# Pairing a minibinder with the strand edge of a P-II protein

The edge of a β-sheet poses a two-part chemical problem. Its backbone offers hydrogen bonds to a partner strand in the right register, while the side chains on either side need company that suits their shape and polarity. Here the edge belongs to a bacterial nitrogen regulatory protein of the P-II family, and the partner is a 67-residue minibinder. All complexes are computer models, and all binding outcomes are predictions drawn from them.

Target sequence: MKRKLLTVITEQALERQLVQCIKAAGAHGYTITEARGEGQRGVRNADFDQGANIRVEVVCEANVAQQISEELHRRYFRDFAMVLYLSDVEVLRPEKF

Starting binder: MIREFKIDDEVKVEVDADTSEITVYVNGEIVILASFKGGTRNGRIFMRIFLDIFRRFLREYRRRRRR

Computed backbone of the complex, before any changes:
Amino acid sequence: MKRKLLTVITEQALERQLVQCIKAAGAHGYTITEARGEGQRGVRNADFDQGANIRVEVVCEANVAQQISEELHRRYFRDFAMVLYLSDVEVLRPEKF
Amino acid sequence: MIREFKIDDEVKVEVDADTSEITVYVNGEIVILASFKGGTRNGRIFMRIFLDIFRRFLREYRRRRRR
Repeated sequence: MKRKLLTVITEQALERQLVQCIKAAGAHGYTITEARGEGQRGVRNADFDQGANIRVEVVCEANVAQQISEELHRRYFRDFAMVLYLSDVEVLRPEKF
Repeated sequence: MIREFKIDDEVKVEVDADTSEITVYVNGEIVILASFKGGTRNGRIFMRIFLDIFRRFLREYRRRRRR
């Protein structure tokens, strides 16, 4: 089955809400990349500016990706800057996984 | 007001000036959604993010069609 990679780039203030939305739609996992002043992901010395944005990546089925996209659009596009996009991905897994 | 731009018969871009949104479709399915709210600085940052994503998308799309 082909999967989608949903990538969301938005304001850090929405991190908790994004995670809640992703989980509620049935996505099993996600990855968050963020920039903070220090220490969260081996980042450089303090830079207040990088605390403004996060990138969240979700690999999921097409219907789950659509549901998340629709929910994020409905809830947040009016008041927050956000870019989300879909990519086709092939999951290369050993047969025993 | 929504303005539509067709790149070709498969790719369409809609720009909604009232909501500050851009939507990119492939064969009627949304592949990129962008909102540029949050003031002038934030809007410029996210426009650059969108344009980078869109440029990569077009490059990949064109490569697939030329095969």

At the outset, the binder's fourth strand pairs with the target backbone at M82, L84 and L86. On one side, binder E21 and L33 meet target H73 and F77, both in a helix. On the other, the binder's helix lays F46, I49 and I53 across the target's sheet. Each variant is built on the best design so far, called the parent sequence, and compared with it.

## The paired strand and the helix beside it

Benchmarked against the parent sequence, the A17E, S35N, K37G, F46I variant ranks lower for predicted binding. Binder N35 and G37 lack their predecessors' hydrogen bonds to the target backbone around F77, and I46 no longer reaches target I9 or M82. Binder loop position 17 makes no lasting contact either way, so the cost probably lies with the other substitutions.

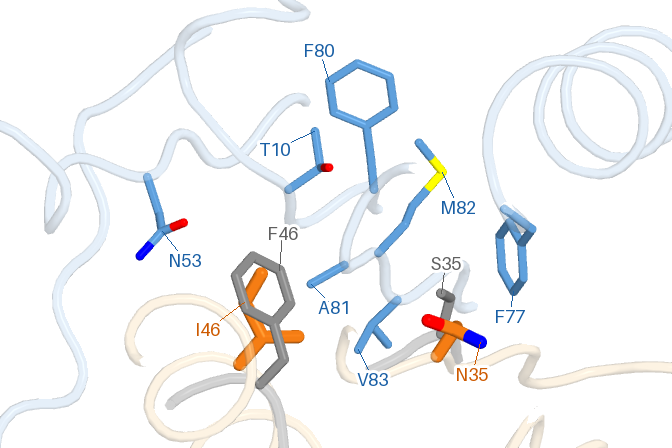
F46I and S35N near target T10, N53, F77 and M82, with the old binder overlaid on the new pose (old side chains gray, new ones orange, target residues blue). Throughout, dashed lines are the polar contacts of just the one model drawn; only those that persist from model to model count as bonds in the text.

Together, A34H, S35T, I49F and F50L likely disfavor complex formation strongly. The model finds no reliable placement for this binder. In the parent, A34 and I49 both rest against target V83, so larger rings may crowd that spot.

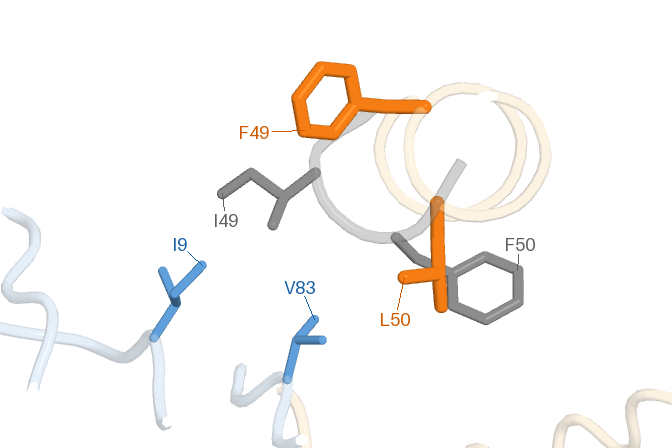
I49F and F50L, overlaid on the parent's pose, with target I9 and V83.

E21I with F46E is evaluated next, and the prediction is very unfavorable. No dependable complex emerges. Isoleucine cannot make binder E21's hydrogen bond to target H73, and glutamate would bring a charge to the largely nonpolar patch under binder F46.

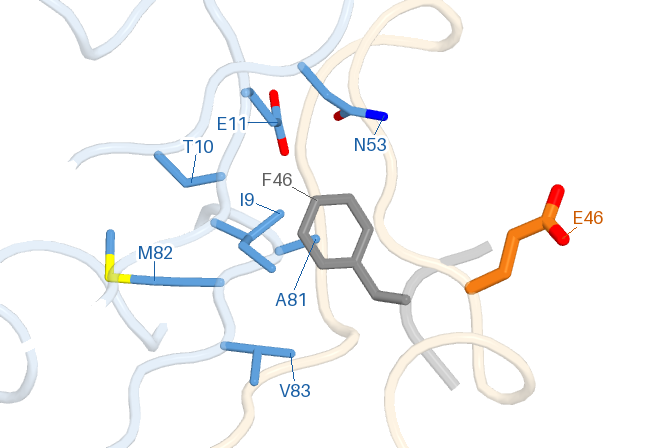
F46E, overlaid on the parent's pose, with target I9, E11, A81 and M82.

The S35G, I53V variant probably binds the target better. Binder G35 keeps the backbone pairing with target M82 but gives up serine's hydrogen bonds to the backbone of target F77 and F80. On the binder's helix, V53 still touches target Y85. The contacts do not explain the gain, though smaller side chains may let the surfaces settle together. Both substitutions enter the parent sequence.

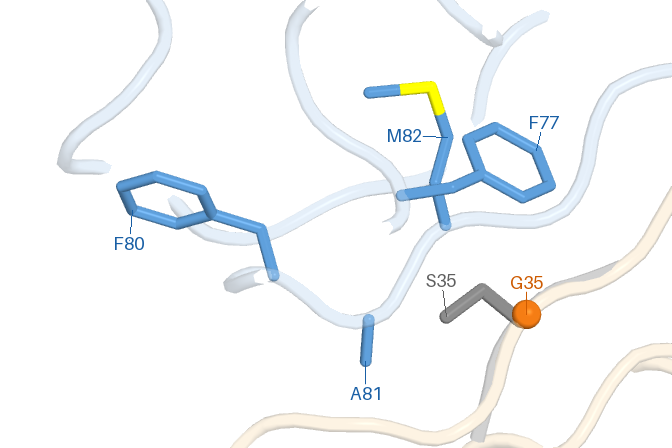
S35G with target F77, F80, A81 and M82.

Set against this new parent, E21K with F46I ranks lower in predicted binding. Binder K21 keeps the contacts with target H73 and F77. Binder I46 reaches target V83 but leaves T10 and N53, suggesting that isoleucine covers this patch less well than a flat ring does.

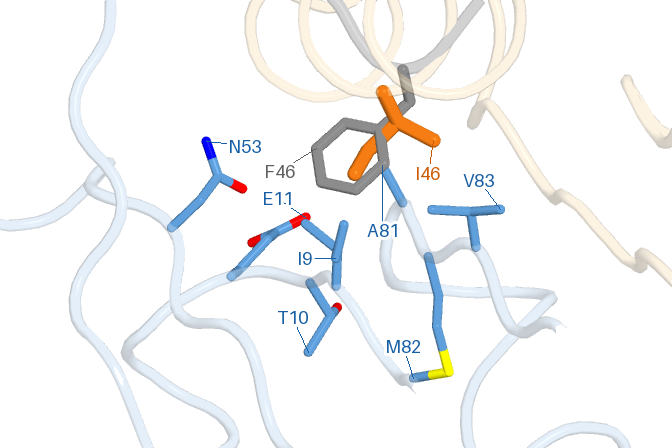
F46I with target I9, T10, N53 and V83.

The combination L33W, K37I, F46T and I49F likely disfavors complex formation. Binder W33 retains leucine's partners, but T46 touches only target A81, and F49 trades target V83 for F48 and N53. Binder I37 loses the backbone bond to target A81. Thinner coverage of the sheet is a plausible cause.

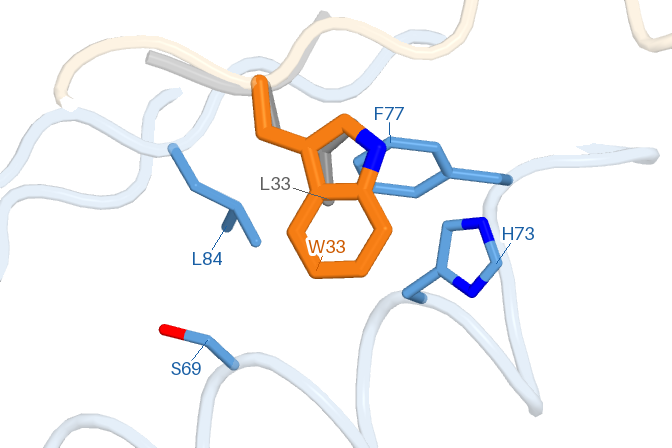
L33W with target S69, H73, F77 and L84.

For A34G with G35K, the computed call is strongly unfavorable. Binder G34 only grazes target V83, where alanine sat snugly. Binder K35 gains a hydrogen bond to the backbone of target F77, while binder K37 slips away from target R78. A long side chain at 35 may disturb the neighboring loop.

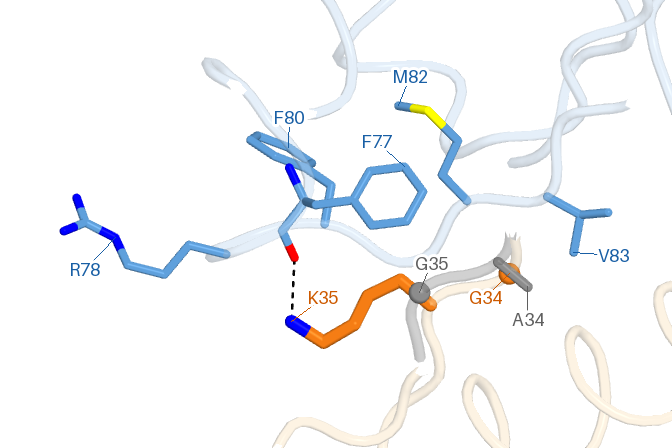
G35K and A34G with target F77, R78, M82 and V83.

The E21R, L33S, F36L, V53L variant probably binds much worse. Its position on the target is uncertain. Binder L33 normally nestles among target H73, F77 and L84, and a small, polar serine would leave that hydrophobic surface poorly covered, although the other substitutions may contribute.

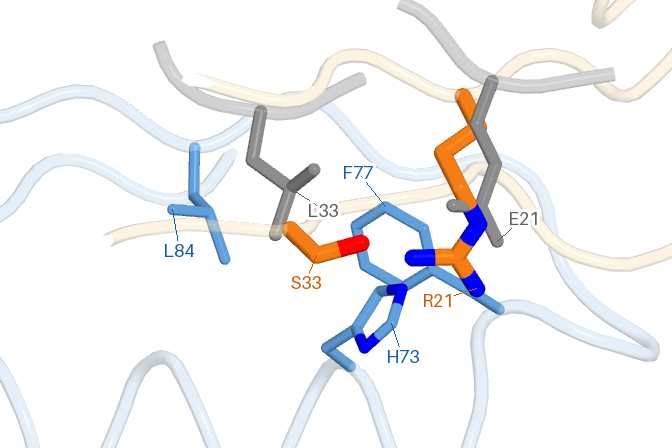
L33S and E21R, overlaid on the parent's pose, with target H73, F77 and L84.

## The sheet around target V83

Compared with the parent sequence, the A34V, I45Y, I49F, F50M variant ranks far lower for predicted binding. It yields no trustworthy pose. Binder positions 34 and 49 again grow together beside target V83, so crowding is a reasonable suspicion.

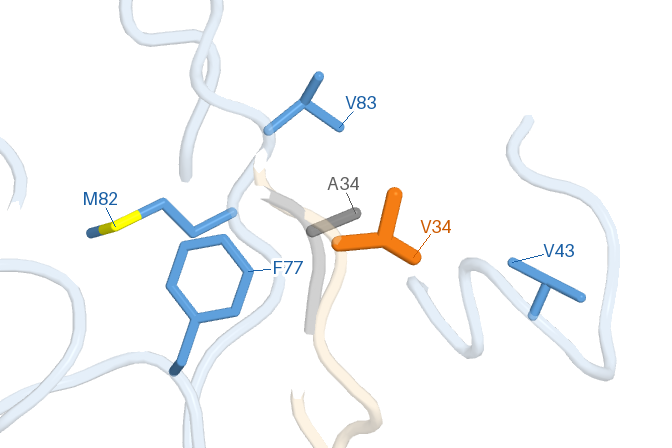
A34V with target V43, F77, M82 and V83.

I45K with F50M likely weakens complex formation severely. The model cannot place the binder convincingly, yet the original residues only brush target N53 and V83, so lost contacts explain little. Binder F50 may support the binder's own core, or lysine may be unwelcome at 45.

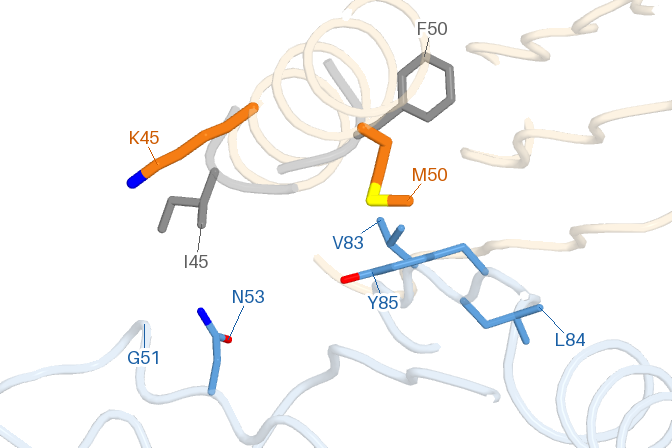
I45K and F50M, overlaid on the parent's pose, with target N53, V83 and Y85.

The prediction for F36W with F46H is unfavorable. Binder W36, like phenylalanine, stays at the fringe of target A81. Binder H46 hydrogen-bonds to target N53 but loses I9, which suggests that a polar ring is a poor exchange for a hydrophobic one here.

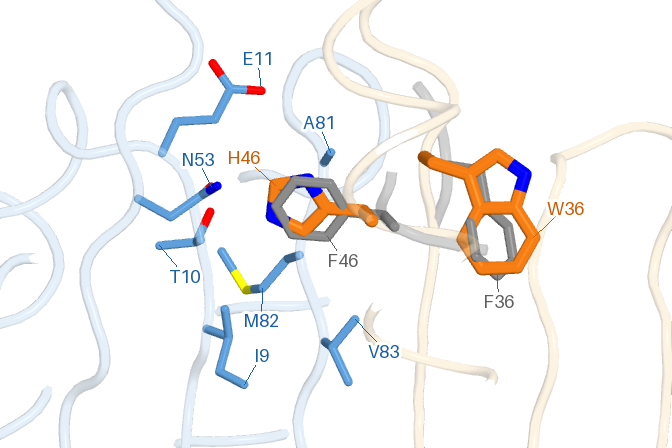
F46H and F36W with target I9, N53, A81 and V83.

The E21Y, V31M, I32W, I49Y variant binds far worse, probably. No reliable complex is found. Every substitution adds bulk, including at binder I32, which lies against target Y85, and at binder I49, which covers target I9 and V83. Any of them could obstruct the fit.

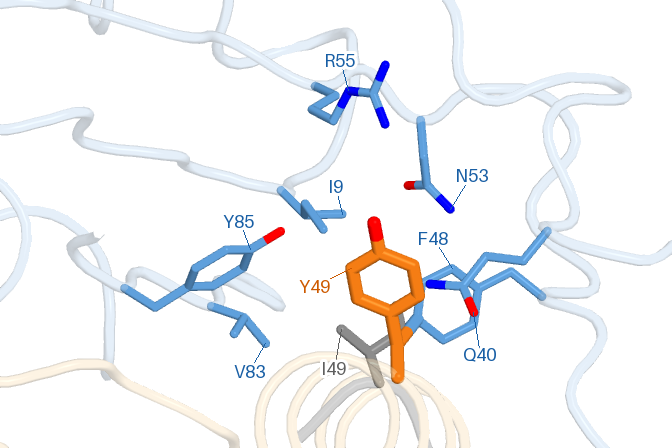
I49Y with target I9, F48, N53, V83 and Y85.

Against the parent, E21D, A34Q, K37R and F46Q together rank far lower in modeled binding. The pose is again unresolved. Glutamines at binder positions 34 and 46 would put polar amides against the nonpolar surface of target V83 and I9, which may be costly.

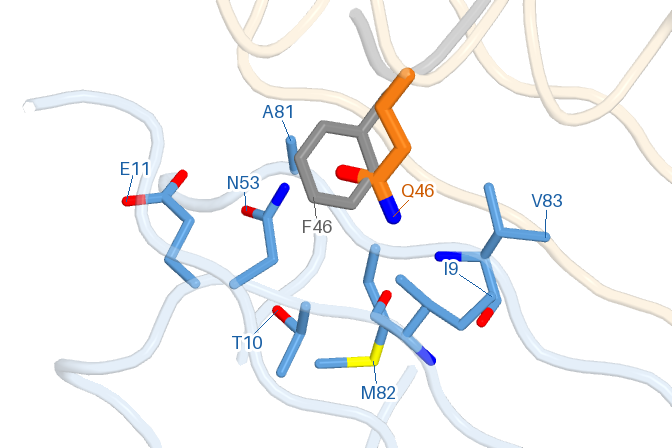
F46Q, overlaid on the parent's pose, with target I9, T10, A81 and V83.

## The target's helix and the adjoining loop

L33M with F36Y likely leaves complex formation about unchanged. Binder M33 meets target H73, F77 and L84 just as leucine does, consistent with their similar size and hydrophobicity. Binder Y36 makes no persistent target contact. The parent sequence stays as it is.

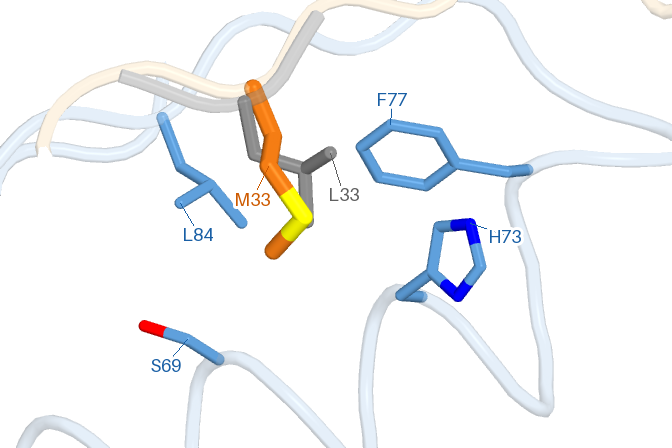
L33M with target S69, H73, F77 and L84.

When E21D and A34I are evaluated together, the predicted effect is strongly unfavorable. The binder has no well-defined placement. Aspartate keeps the charge but may fall short of target H73, while branched isoleucine may not fit where alanine meets target V83.

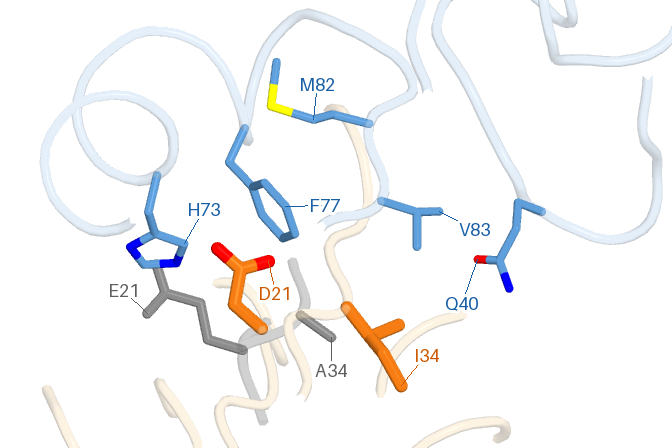
A34I and E21D with target H73, F77, M82 and V83.

The L33F, K37R, N42V, F46P variant probably binds much more weakly. The model settles on no credible pose. Proline removes the binder's broad aromatic contact at 46 and may distort its helix, while valine cannot reproduce binder N42's hydrogen bond to target E11.

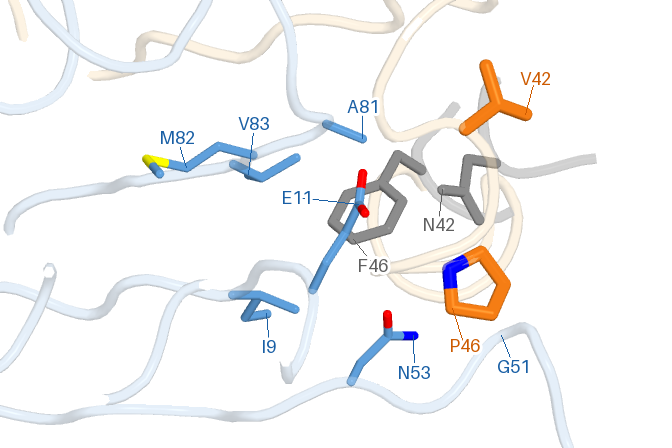
F46P and N42V, overlaid on the parent's pose, with target I9, E11, N53 and A81.

Benchmarked against the parent, L33A with F46N ranks lower for predicted binding. Binder A33 loses target H73, and N46 touches only target V83. Binder T23 and I30 pick up contacts with H73, but these apparently cannot make up for shrinking both hydrophobic side chains.

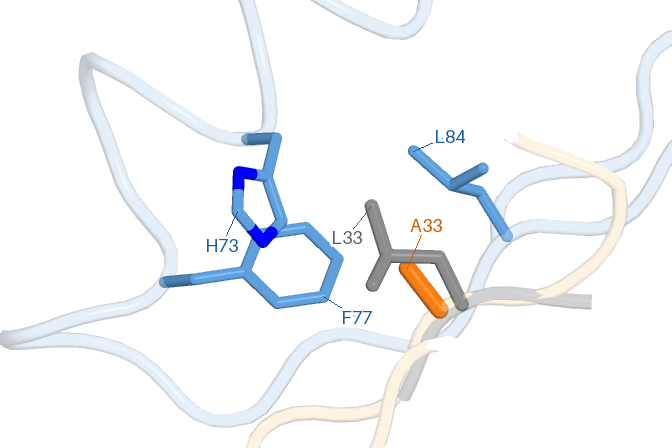
L33A with target H73, F77 and L84.

E21K with K37V likely disfavors complex formation by a wide margin. This time binder K21 lacks the hydrogen bond to target H73. Binder V37 merely skims the target's D79–A81 stretch, without the backbone bond to A81. A new salt bridge from binder R64 to target D88 does not appear to compensate.

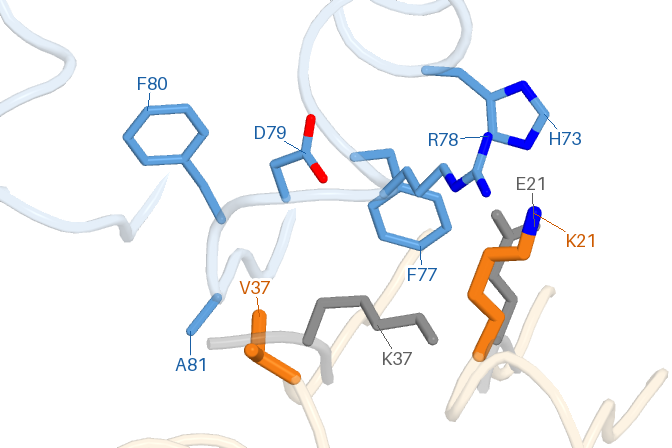
K37V and E21K with target H73, F77, D79 and A81.

For L33M, A34G, N42Q and I45E together, the computed call is favorable. Binder M33 preserves leucine's contacts, and G34 only lightly touches target V83. Binder Q42 exchanges a hydrogen bond to target E11 for close contact with E11 and A81, while E45 gains a hydrogen bond to target N53. Binder K37 now forms a salt bridge with target E11.

These polar contacts may drive the gain, but no substitution is isolated. A34G also appears in the much weaker G35K variant, so its value may depend on its neighbors. All four substitutions are kept.

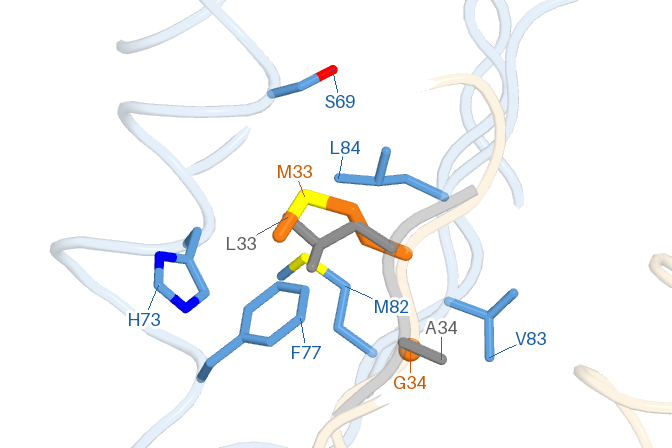
L33M and A34G with target H73, F77, V83 and L84.

## The whole interface

That variant is the best design overall. It carries L33M, A34G, S35G, N42Q, I45E and I53V, has a confidently modeled interface, and is predicted to bind better than the starting binder.

Final binder: MIREFKIDDEVKVEVDADTSEITVYVNGEIVIMGGFKGGTRQGREFMRIFLDVFRRFLREYRRRRRR

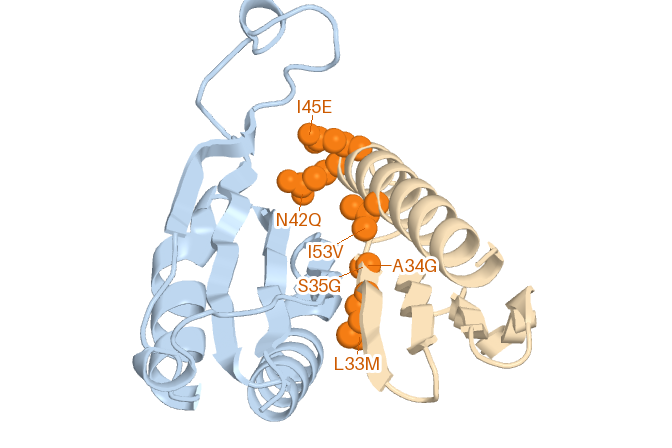
The final complex, with the target in pale blue, the binder in pale orange and side chains that differ from the start as orange spheres.

The predictions favor a binder strand whose positions 31, 33 and 35 pair with the backbone of target L86, L84 and M82. Position 33 suits a medium hydrophobic side chain, leucine or methionine, against target H73, F77 and L84. Positions 34 and 35 do best small, with glycine or alanine at 34 and glycine at 35.

Over the target's sheet, the models favor binder F46 across target I9, T10 and A81, I49 against I9 and V83, and I32 and V53 beside Y85. At the rim, the best design pairs binder E21 with target H73, K37 with E11, E45 with N53, and R64 with D88.

The changes to avoid are extra bulk at binder positions 34 and 35, aromatic rings at 49, and replacement of E21, K37, F46 or F50. Every variant carrying one of these is predicted to bind worse, though each changes several residues at once, so the recurring patterns are firmer than the case against any single substitution.